Mutations in a nanobody designed against a TusE/DsrC/DsvC family protein

The target is a sulfur relay protein of the TusE/DsrC/DsvC family from a Gammaproteobacteria bacterium. The site is a mostly helical surface that mixes charged and aromatic side chains. All structures and outcomes described here are model predictions, and none has been measured experimentally.

Target sequence: MTNIEQNTSYSPTGNNDSSDRAREVENWNIEQLMHNADQHGVDISDHHLDVIHFLRDYYVENGWPKKTHELTRLLDKKFKHIGGKRYLHQLFPQGPLTQGAQLAGLPALYNVVDRSFGTAH

Starting nanobody sequence: DVQLVESGGGVVQPGGSLRLSCVASGYTIYVRSTGWYRQAPGKEREKVAHINIVDEIDYADSAKGRFTISRDESKNTVYLQMNSLRPEDTAAYYCRARVKSRRVEYWGQGTLVTVSS

Predicted complex (target, then binder):
Amino acid sequence: MTNIEQNTSYSPTGNNDSSDRAREVENWNIEQLMHNADQHGVDISDHHLDVIHFLRDYYVENGWPKKTHELTRLLDKKFKHIGGKRYLHQLFPQGPLTQGAQLAGLPALYNVVDRSFGTAH
Amino acid sequence: DVQLVESGGGVVQPGGSLRLSCVASGYTIYVRSTGWYRQAPGKEREKVAHINIVDEIDYADSAKGRFTISRDESKNTVYLQMNSLRPEDTAAYYCRARVKSRRVEYWGQGTLVTVSS
């Protein structure tokens, strides 16, 4: 029928529409971010905030993609003008998806760095 | 603090062209949903063009083939190129930015487009 399958995305918390996901993550704020980042040794810059805000809106609109590399590629493209994937790993040494989602107050993605793949970049 | 400032409006003859600009501050325009709306006097505000967070573009039927939305990341600016303008395009044009995760939207002050002989 279409090139987009209904099951190409997921929510780890079972929130299947955008309104539910927005409600799921609505209690996040900058004070919480700064506290969380300090505990993880991350000095939050404007570029960190851009990535975090992107991930938050992306999750709310779409959920997480079942193929994690699709989001990695999208981040690389979105932030190409500031260095793409290489720079994103400088911002988030533990991985832009793993660490970025955690700092953004979002549920963790399945099948990311935790499978001993985090040294790829 | 988010600010959106539109410019580029003016008076133009039918068939003419204008390019509207929306400069954002406190808001990174290419990582969020952004669009153009318009409102003629006494009418409801209506969508003209929109870029979503994954770079998909949507145009109102009245704009298809004549208007083009684009952006310049280095200037944190989104554009609306309007060609083949008609008198019914006369309206105030507004830039809109939406933060879906917080259910908040921001609007610029508007820029007036008048298409008349």
């Amino acid at each position: 029928m279409t090139n987009i399958e209904q099951n190409t995305s997921y929510s780890p918390t079972g929130n299947n529409d955008s309104s539910d996901r927005a409600r799921e993550v609505e209690n996040w704020n900058i004070e919480q971010l700064m506290h969380n980042a300090d505990q993880h040794g991350v000095d939050i810059s404007d570029h960190h905030l851009d990535v975090i805000h992107f991930l938050r809106d992306y999750y709310v609109e779409n959920g997480w993609p079942k193929k994690t590399h699709e989001l990695t590629r999208l981040l690389d493209k979105k932030f190409k003008h500031i260095g793409g994937k290489r720079y994103l790993h400088q911002l988030f040494p533990q991985g832009p998806l793993t660490q970025g989602a955690q700092l953004a107050g979002l549920p963790a993605l399945y099948n990311v760095v935790d499978r001993s793949f985090g040294t790829a970049h | 603090d988010v600010q959106l400032v539109e410019s580029g409006g003016g008076v133009v003859q039918p068939g003419g062209s204008l390019r509207l600009s929306c400069v954002a501050s406190g808001y990174t325009i290419y990582v969020r949903s952004t669009g153009w709306y318009r409102q003629a006097p006494g009418k409801e505000r209506e969508k003209v063009a929109h870029i979503n967070i994954v770079d998909e573009i949507d145009y109102a039927d009245s704009a298809k083939g004549r208007f083009t939305i684009s952006r310049d990341e280095s200037k944190n600016t989104v554009y609306l190129q309007m060609n083949s303008l008609r008198p019914e395009d006369t309206a105030a044009y507004y830039c809109r930015a939406r933060v879906k995760s917080r259910r908040v939207e921001y609007w610029g002050q508007g820029t007036l487009v008048t298409v008349s002989s």

Residues are numbered sequentially along each chain, without an antibody numbering scheme. Mutations are always in the binder, and each candidate is made from and compared with the running best, initially the starting design.

Candidate 1 carries I53L, D55Y and S101K. In CDR2, Ile53 lies against target Phe54, Asp57, Tyr58 and Glu61, and Asp55 forms a salt bridge with target Lys78. In CDR3, Ser101 hydrogen-bonds to target Asp57. For binding, the combination is predicted to be very harmful. No reliable pose emerges, perhaps because the salt bridge is removed while a long lysine replaces a closely fitted serine.

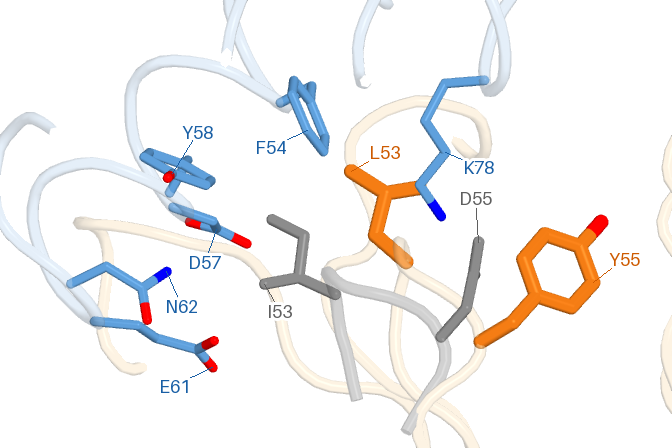
I53L and D55Y near target Phe54, Tyr58 and Lys78, overlaid on the earlier pose, with old side chains gray, new ones orange and target residues blue. Throughout, dashed lines are the polar contacts of just the one model drawn; the discussion ignores those that don't recur across predictions.

Candidate 2 carries Y30F, I53L and V99N. Tyr30 in CDR1 rests on target Phe79 and His81 and hydrogen-bonds to the latter, Ile53 reaches target Glu61, and Val99 in CDR3 grazes target Asp57. This is likely a poorer binder than the running best. Phe30, lacking the hydroxyl, loses that hydrogen bond and also leaves Phe79, while Leu53 no longer touches Glu61. Asn99 adds little, so these losses may explain the decline.

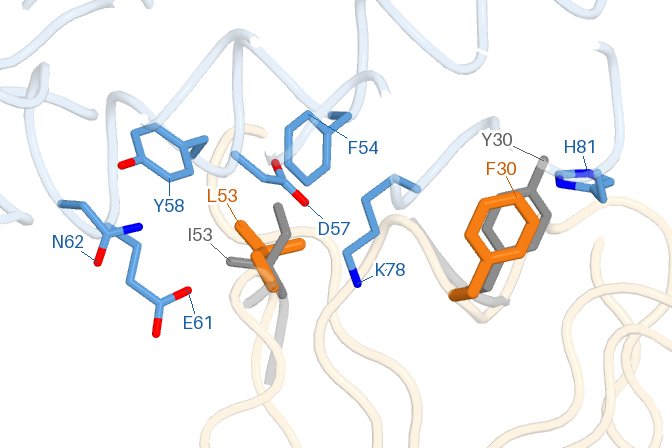
I53L and Y30F near target Phe54, Glu61, Lys78 and His81.

Candidate 3 carries D55N, S101D and R103T. Asp55 pairs with target Lys78, Ser101 bonds to target Asp57, and Arg103 in CDR3 skims target Ser19 and Ala22. If these mutations were made, binding would probably be severely compromised. The complex cannot be modelled with confidence. Asparagine removes the charge facing Lys78, and Asp101 would likely be repelled by Asp57.

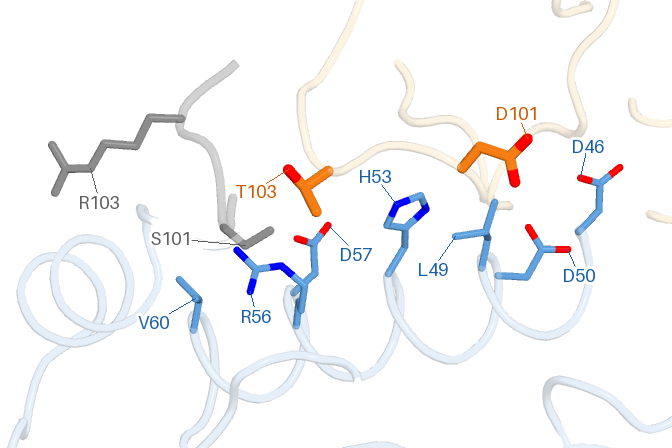
R103T and S101D with target His53, Arg56 and Asp57, overlaid on the earlier pose.

Candidate 4 carries V31I, R32K and I53N. In CDR1, Val31 touches target Phe54 and Phe79, and Arg32 hydrogen-bonds to target His53. Ile53 covers target Phe54 and Tyr58. According to the prediction, this variant binds far worse than the running best. Its placement is uncertain. The first two mutations are conservative, so a polar asparagine against aromatic rings is the more plausible cause.

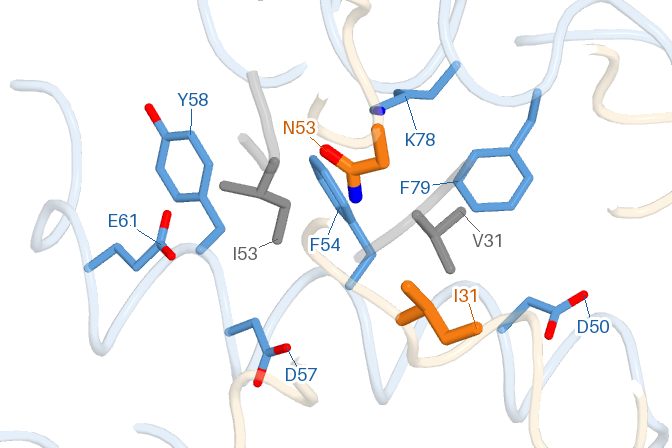
I53N and V31I near target Phe54, Tyr58 and Phe79, overlaid on the earlier pose.

Candidate 5 carries V31L, R32Y and V99A. Val31 meets target Phe54 and Phe79, Arg32 bonds to target His53, and Val99 is marginal to the interface. In simulations, the variant is predicted to bind about as favorably as the running best, which is retained. Leu31 trades Phe54 for target Asp50, and Tyr32 finds no stable partner. New contacts from binder Lys100 to target Ser18 and binder Arg102 to His53 may compensate, suggesting that Arg32 is replaceable.

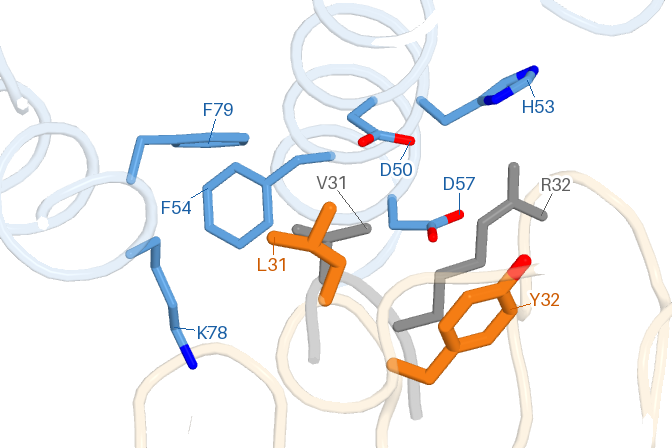
V31L and R32Y near target Asp50, His53, Phe54 and Phe79.

Candidate 6 carries Y30L, I53G and D55E. Tyr30 lies on target Phe79 and His81, Ile53 on target Phe54 and Tyr58, and Asp55 opposite target Lys78. The mutations leave the predicted hold on the target much looser. No dependable pose is found. Glutamate preserves the charge, but losing a ring at position 30 and the whole side chain at 53 probably strips away too much packing.

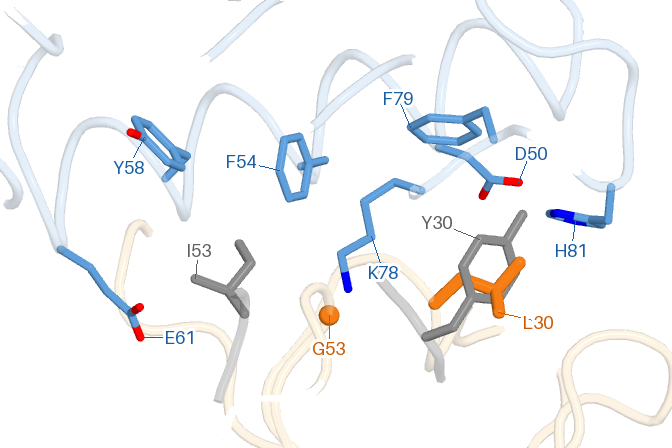
I53G and Y30L near target Phe54, Tyr58, Phe79 and His81, overlaid on the earlier pose.

Candidate 7 carries Y30L, R32T and I53Y, replacing residues that touch target His81, His53 and Phe54, respectively, among others. For binding, the set is predicted to be highly detrimental. The model does not settle on a complex. Leucine may cover His81 less well than a flat ring does, and tyrosine may be too large for the space isoleucine fills.

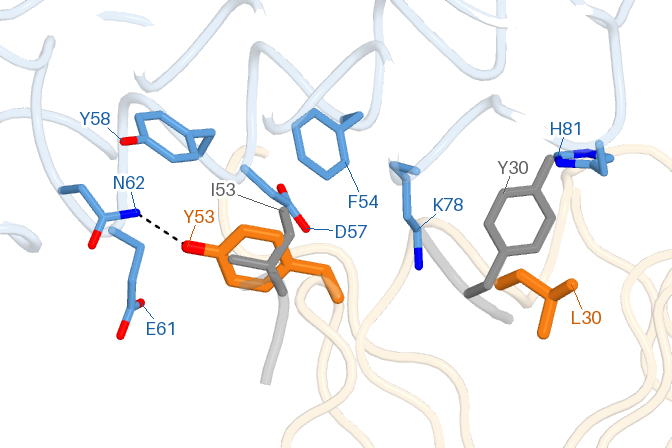
I53Y and Y30L near target Phe54, Tyr58, Lys78 and His81.

Candidate 8 carries Y30G, D55P and R103K. Tyr30 and Asp55 both engage target Lys78, the former through a backbone hydrogen bond, while Arg103 brushes target Ala22. This is likely a much poorer binder than the running best. It has no trustworthy pose. Glycine and proline remove an aromatic ring and a charge from the same region, and either could alter the shape of its loop.

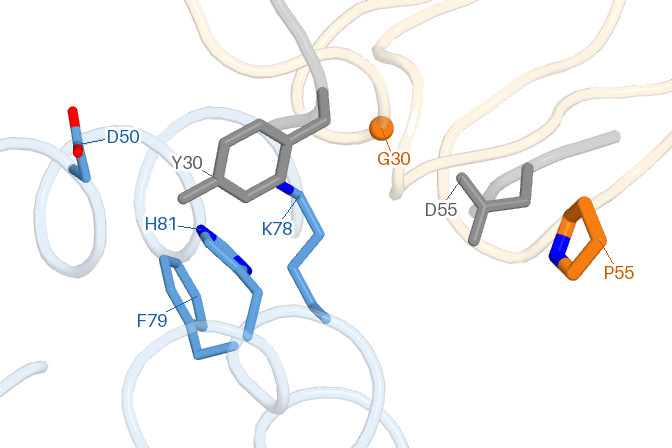
Y30G and D55P near target Lys78, Phe79 and His81.

Candidate 9 carries D55N, R98K and R103T. Asp55 supplies the salt bridge to target Lys78, whereas Arg98 and Arg103 only graze target Asp57 and Ala22, respectively. With these mutations, binding would probably be greatly impaired. The binder again cannot be placed reliably. Loss of the salt bridge is a reasonable explanation, but candidate 3 shares both D55N and R103T, so their effects cannot be separated.

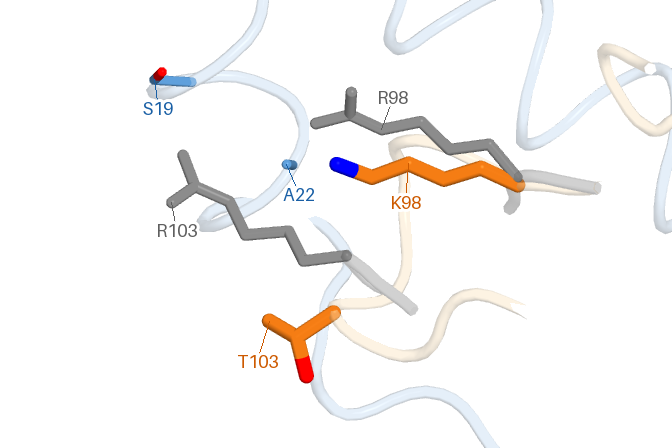
R103T and R98K with target Ser19 and Ala22, overlaid on the earlier pose.

Candidate 10 carries Y30W, R32S and I53V. Tyr30 contacts target Lys78, Phe79 and His81, Arg32 bonds to target His53, and Ile53 sits against target Phe54 and Tyr58. According to the prediction, this variant binds better, and it becomes the running best with all three mutations. Trp30 keeps the backbone bond and packs against Lys78, Phe79 and His81, though without tyrosine's hydrogen bond to His81. Ser32 hydrogen-bonds to target Asp57, and Val53 retains the aromatic contacts. Binder Tyr27 and Arg103 now rest on target His53 and Ala22, respectively. A broader ring and smaller neighbors may seat the loops better, although no mutation can be credited alone.

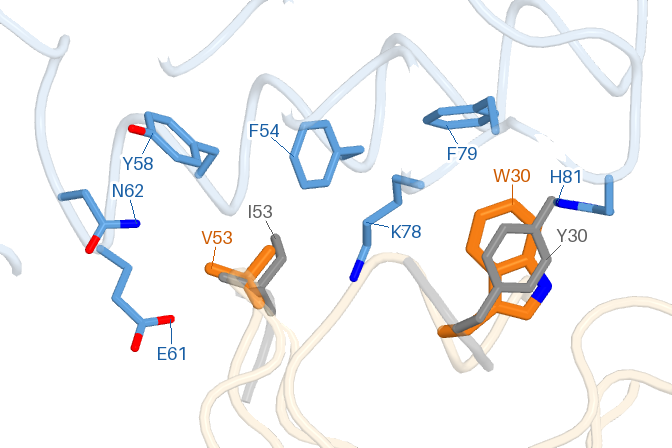
I53V and Y30W near target Phe54, Tyr58, Lys78, Phe79 and His81.

Candidate 11 carries Y27E, S32N and K100N. Tyr27 in CDR1 leans on target His53, Ser32 bonds to target Asp57, and Lys100 lies along target Val60 and Glu61. In simulations, the variant is predicted to bind much less favorably than the running best. Asn100 hydrogen-bonds to Glu61 but leaves Val60, and Glu27 and Asn32 hardly reach their partners. Binder Trp30 also loses its Lys78 bond and His81 contact. Framework Glu73 gains a salt bridge to Lys78, apparently too little to offset the disturbance of CDR1.

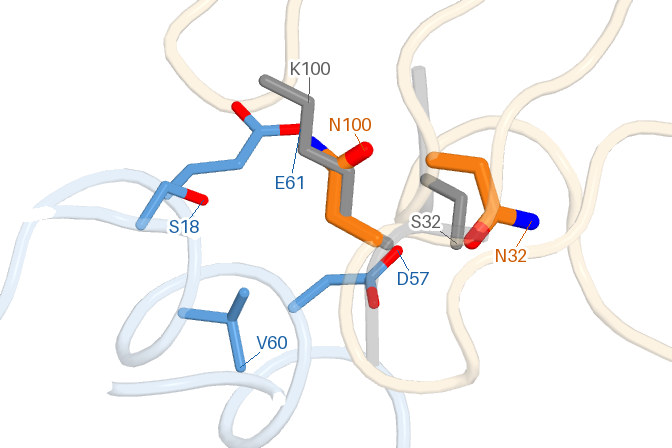
K100N and S32N near target Asp57, Val60 and Glu61.

Candidate 12 carries V53Y, V54F and R102H. Val53 touches target Phe54, Tyr58 and Glu61, Val54 touches target Tyr58 and Leu74, and Arg102 skims target His53. The modelled hold on the target becomes far looser. No credible pose results, plausibly because adjacent aromatic side chains overfill the space that the valines occupy.

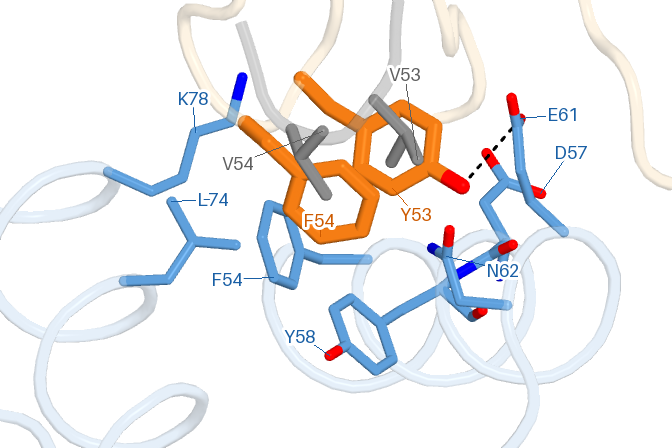
V53Y and V54F near target Phe54, Tyr58, Glu61 and Leu74.

Candidate 13 carries W30F, V31N and V54M. Trp30 spans target Lys78, Phe79 and His81, Val31 meets target Asp50, His53 and Phe54, and Val54 lies on target Tyr58 and Leu74. For binding, these mutations are predicted to be strongly unfavorable. The pose is unresolved. A smaller ring, a polar group beside Phe54 and a longer chain beside Leu74 could each weaken the nonpolar fit.

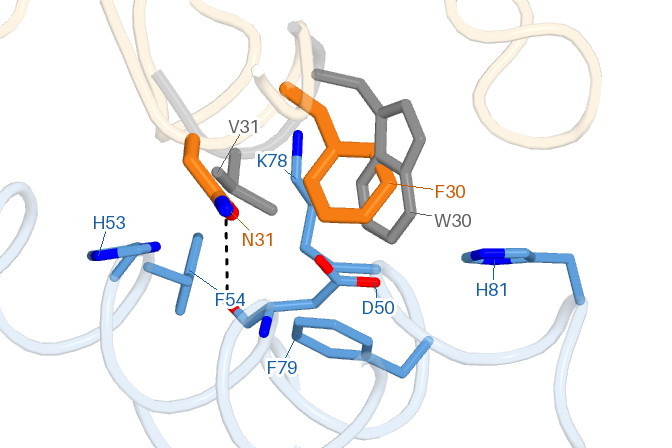
V31N and W30F near target Asp50, Phe54, Phe79 and His81.

Candidate 14 carries Y27R, S33N and R102Q. Tyr27 rests on target His53, Ser33 hydrogen-bonds to target Glu61, and Arg102 lightly touches His53. This is likely a weaker binder than the running best. Asn33 and Gln102 preserve the old contacts, and Arg27 forms a salt bridge with target Asp50. However, binder Thr28 loses its hydrogen bond to Asp50, and binder Val53 leaves target Phe54. The new charge pair may come at the expense of existing contacts.

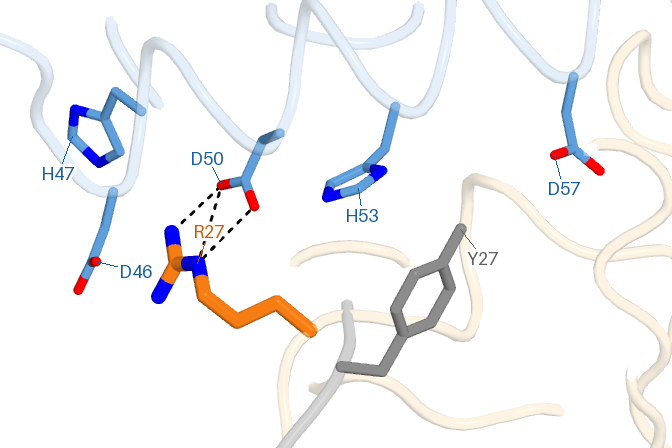
Y27R near target Asp46, Asp50 and His53.

Candidate 15 carries T28F, V54I and R103Y. Thr28 bonds to target Asp50, Val54 meets target Tyr58 and Leu74, and Arg103 now forms a salt bridge with target Glu26. If these mutations were made, binding would probably suffer badly. The model gives no firm placement. Phenylalanine cannot replace the threonine hydroxyl, nor tyrosine the arginine charge, so lost polar contacts are a likely cause.

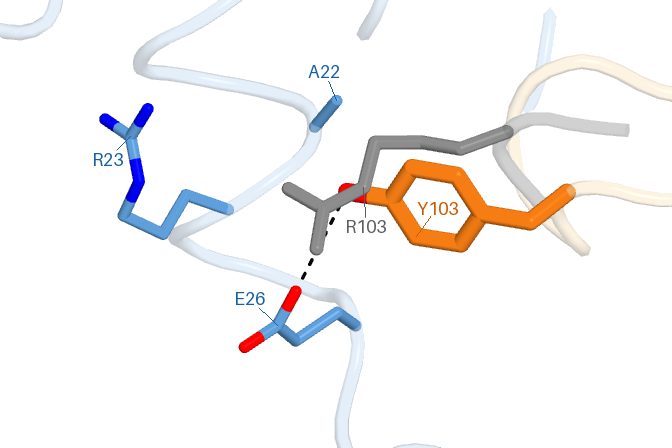
R103Y near target Ala22, Arg23 and Glu26.

Candidate 16 carries V53M, V99Y and S101H. Val53 contacts target Phe54, Tyr58 and Glu61, Val99 grazes target Asp57, and Ser101 bonds to Asp57. According to the prediction, this variant binds far worse than the running best. Met53 exchanges Glu61 for Asp57, Tyr99 reaches target His53, and His101 keeps the hydrogen bonds. Binder Tyr27, Ser33 and Glu73 lose contacts, hinting that the added bulk shifts the binder, but this does not fully explain so large a decline.

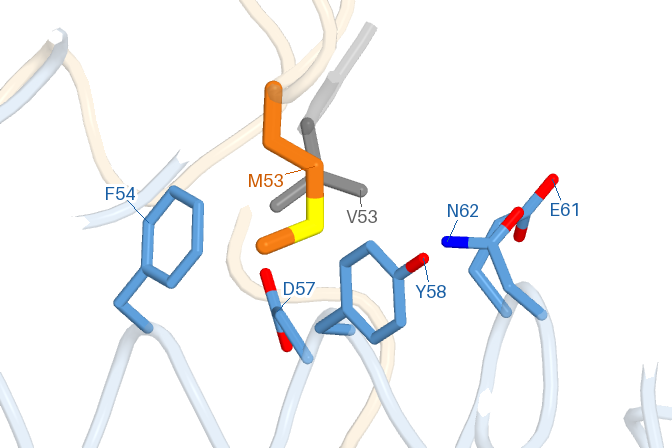
V53M near target Phe54, Asp57, Tyr58 and Glu61.

Candidate 17 carries N52S, V99R and K100L. Asn52 and Val99 only brush target Glu61 and Asp57, respectively, while Lys100 lies along target Val60 and Glu61. In simulations, the variant is predicted to bind more favorably, and it becomes the running best with all three mutations. Ser52 remains peripheral, and Arg99 packs against target His53. Leu100 covers Asp57, Val60 and Glu61 and makes a backbone hydrogen bond to Asp57. Binder Val53 gains a backbone bond to Glu61, while Tyr27 and Ser33 lose their contacts. Leucine may suit the surface around Val60 and let CDR3 lie closer, though its effect is not isolated.

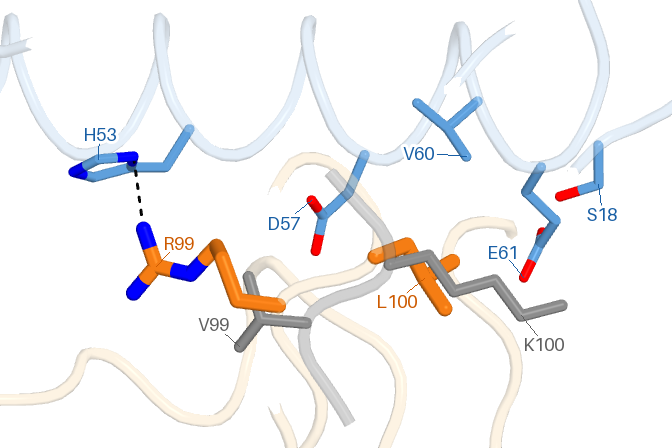
K100L and V99R near target His53, Asp57, Val60 and Glu61.

Candidate 18 carries V31Y, R99T and S101R. Val31 sits against target Asp50 and Phe54, Arg99 against target His53, and Ser101 against target Arg56 while bonding to Asp57. The mutations leave the expected hold on the target much weaker. No convincing complex is obtained. Tyrosine may crowd position 31, and Arg101 would bring bulk and a like charge next to Arg56.

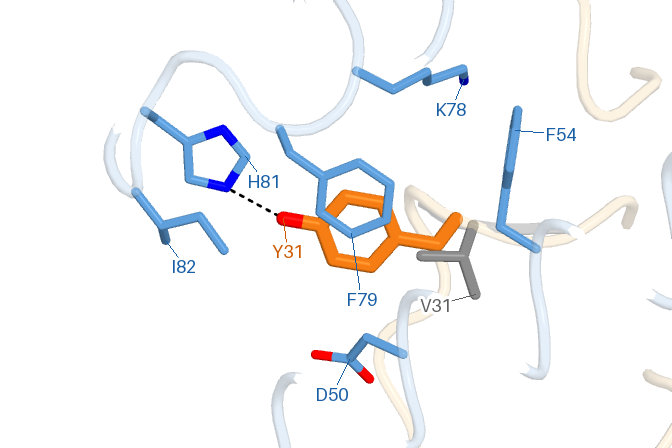
V31Y near target Asp50, Phe54 and Phe79.

Candidate 19 carries T28S, V31I and R99D. Thr28 bonds to target Asp50, Val31 touches Asp50 and target Phe54, and Arg99 rests on target His53. For binding, the set is predicted to be roughly inconsequential, and the running best stands. Ser28 keeps the hydrogen bond, and both Ile31 and binder Tyr27 gain contact with His53. These gains may balance Asp99 approaching the like-charged target Asp57 and binder Ser101 losing its side-chain bond to that residue.

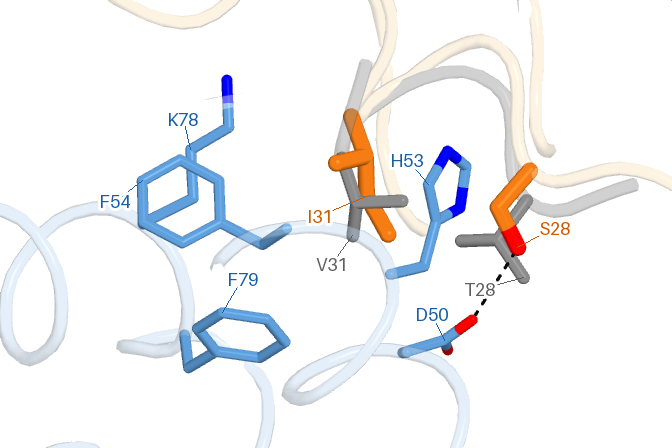
V31I and T28S near target Asp50, His53 and Phe54.

The best design overall is candidate 17, which combines Y30W, R32S, N52S, I53V, V99R and K100L. It has a confidently modelled interface and is predicted to bind far better than the starting design.

Final sequence: DVQLVESGGGVVQPGGSLRLSCVASGYTIWVSSTGWYRQAPGKEREKVAHISVVDEIDYADSAKGRFTISRDESKNTVYLQMNSLRPEDTAAYYCRARRLSRRVEYWGQGTLVTVSS

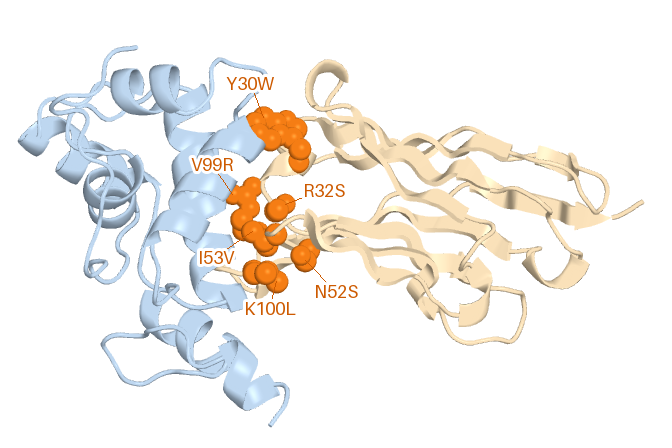
The whole final complex, with the target pale blue, the binder pale orange and side chains that differ from the start shown as orange spheres.

Because mutations were made in groups, preferences at individual binder positions are inferences. The predictions favor a broad aromatic residue, tryptophan, at position 30 against target Phe79 and His81. They favor compact aliphatic residues at 31, 53 and 54 over target Phe54, Tyr58 and Leu74. Valine serves at all three, and position 31 can also accommodate leucine or isoleucine. Leucine at 100 suits the surface formed by target Asp57, Val60 and Glu61.

Around this packing, the predictions favor a hydroxyl at 28 for target Asp50, aspartate at 55 for target Lys78, serine at 101 for target Asp57 and arginine at 103 for target Glu26. Positions 32 and 99 appear more permissive, with serine and arginine in the best design. The changes to avoid are those seen only in candidates with poorer predicted binding: nonaromatic residues at 30, asparagine or tyrosine at 31, anything other than valine or isoleucine at 53, larger side chains at 54 or 101, and replacement of Asp55 or Arg103.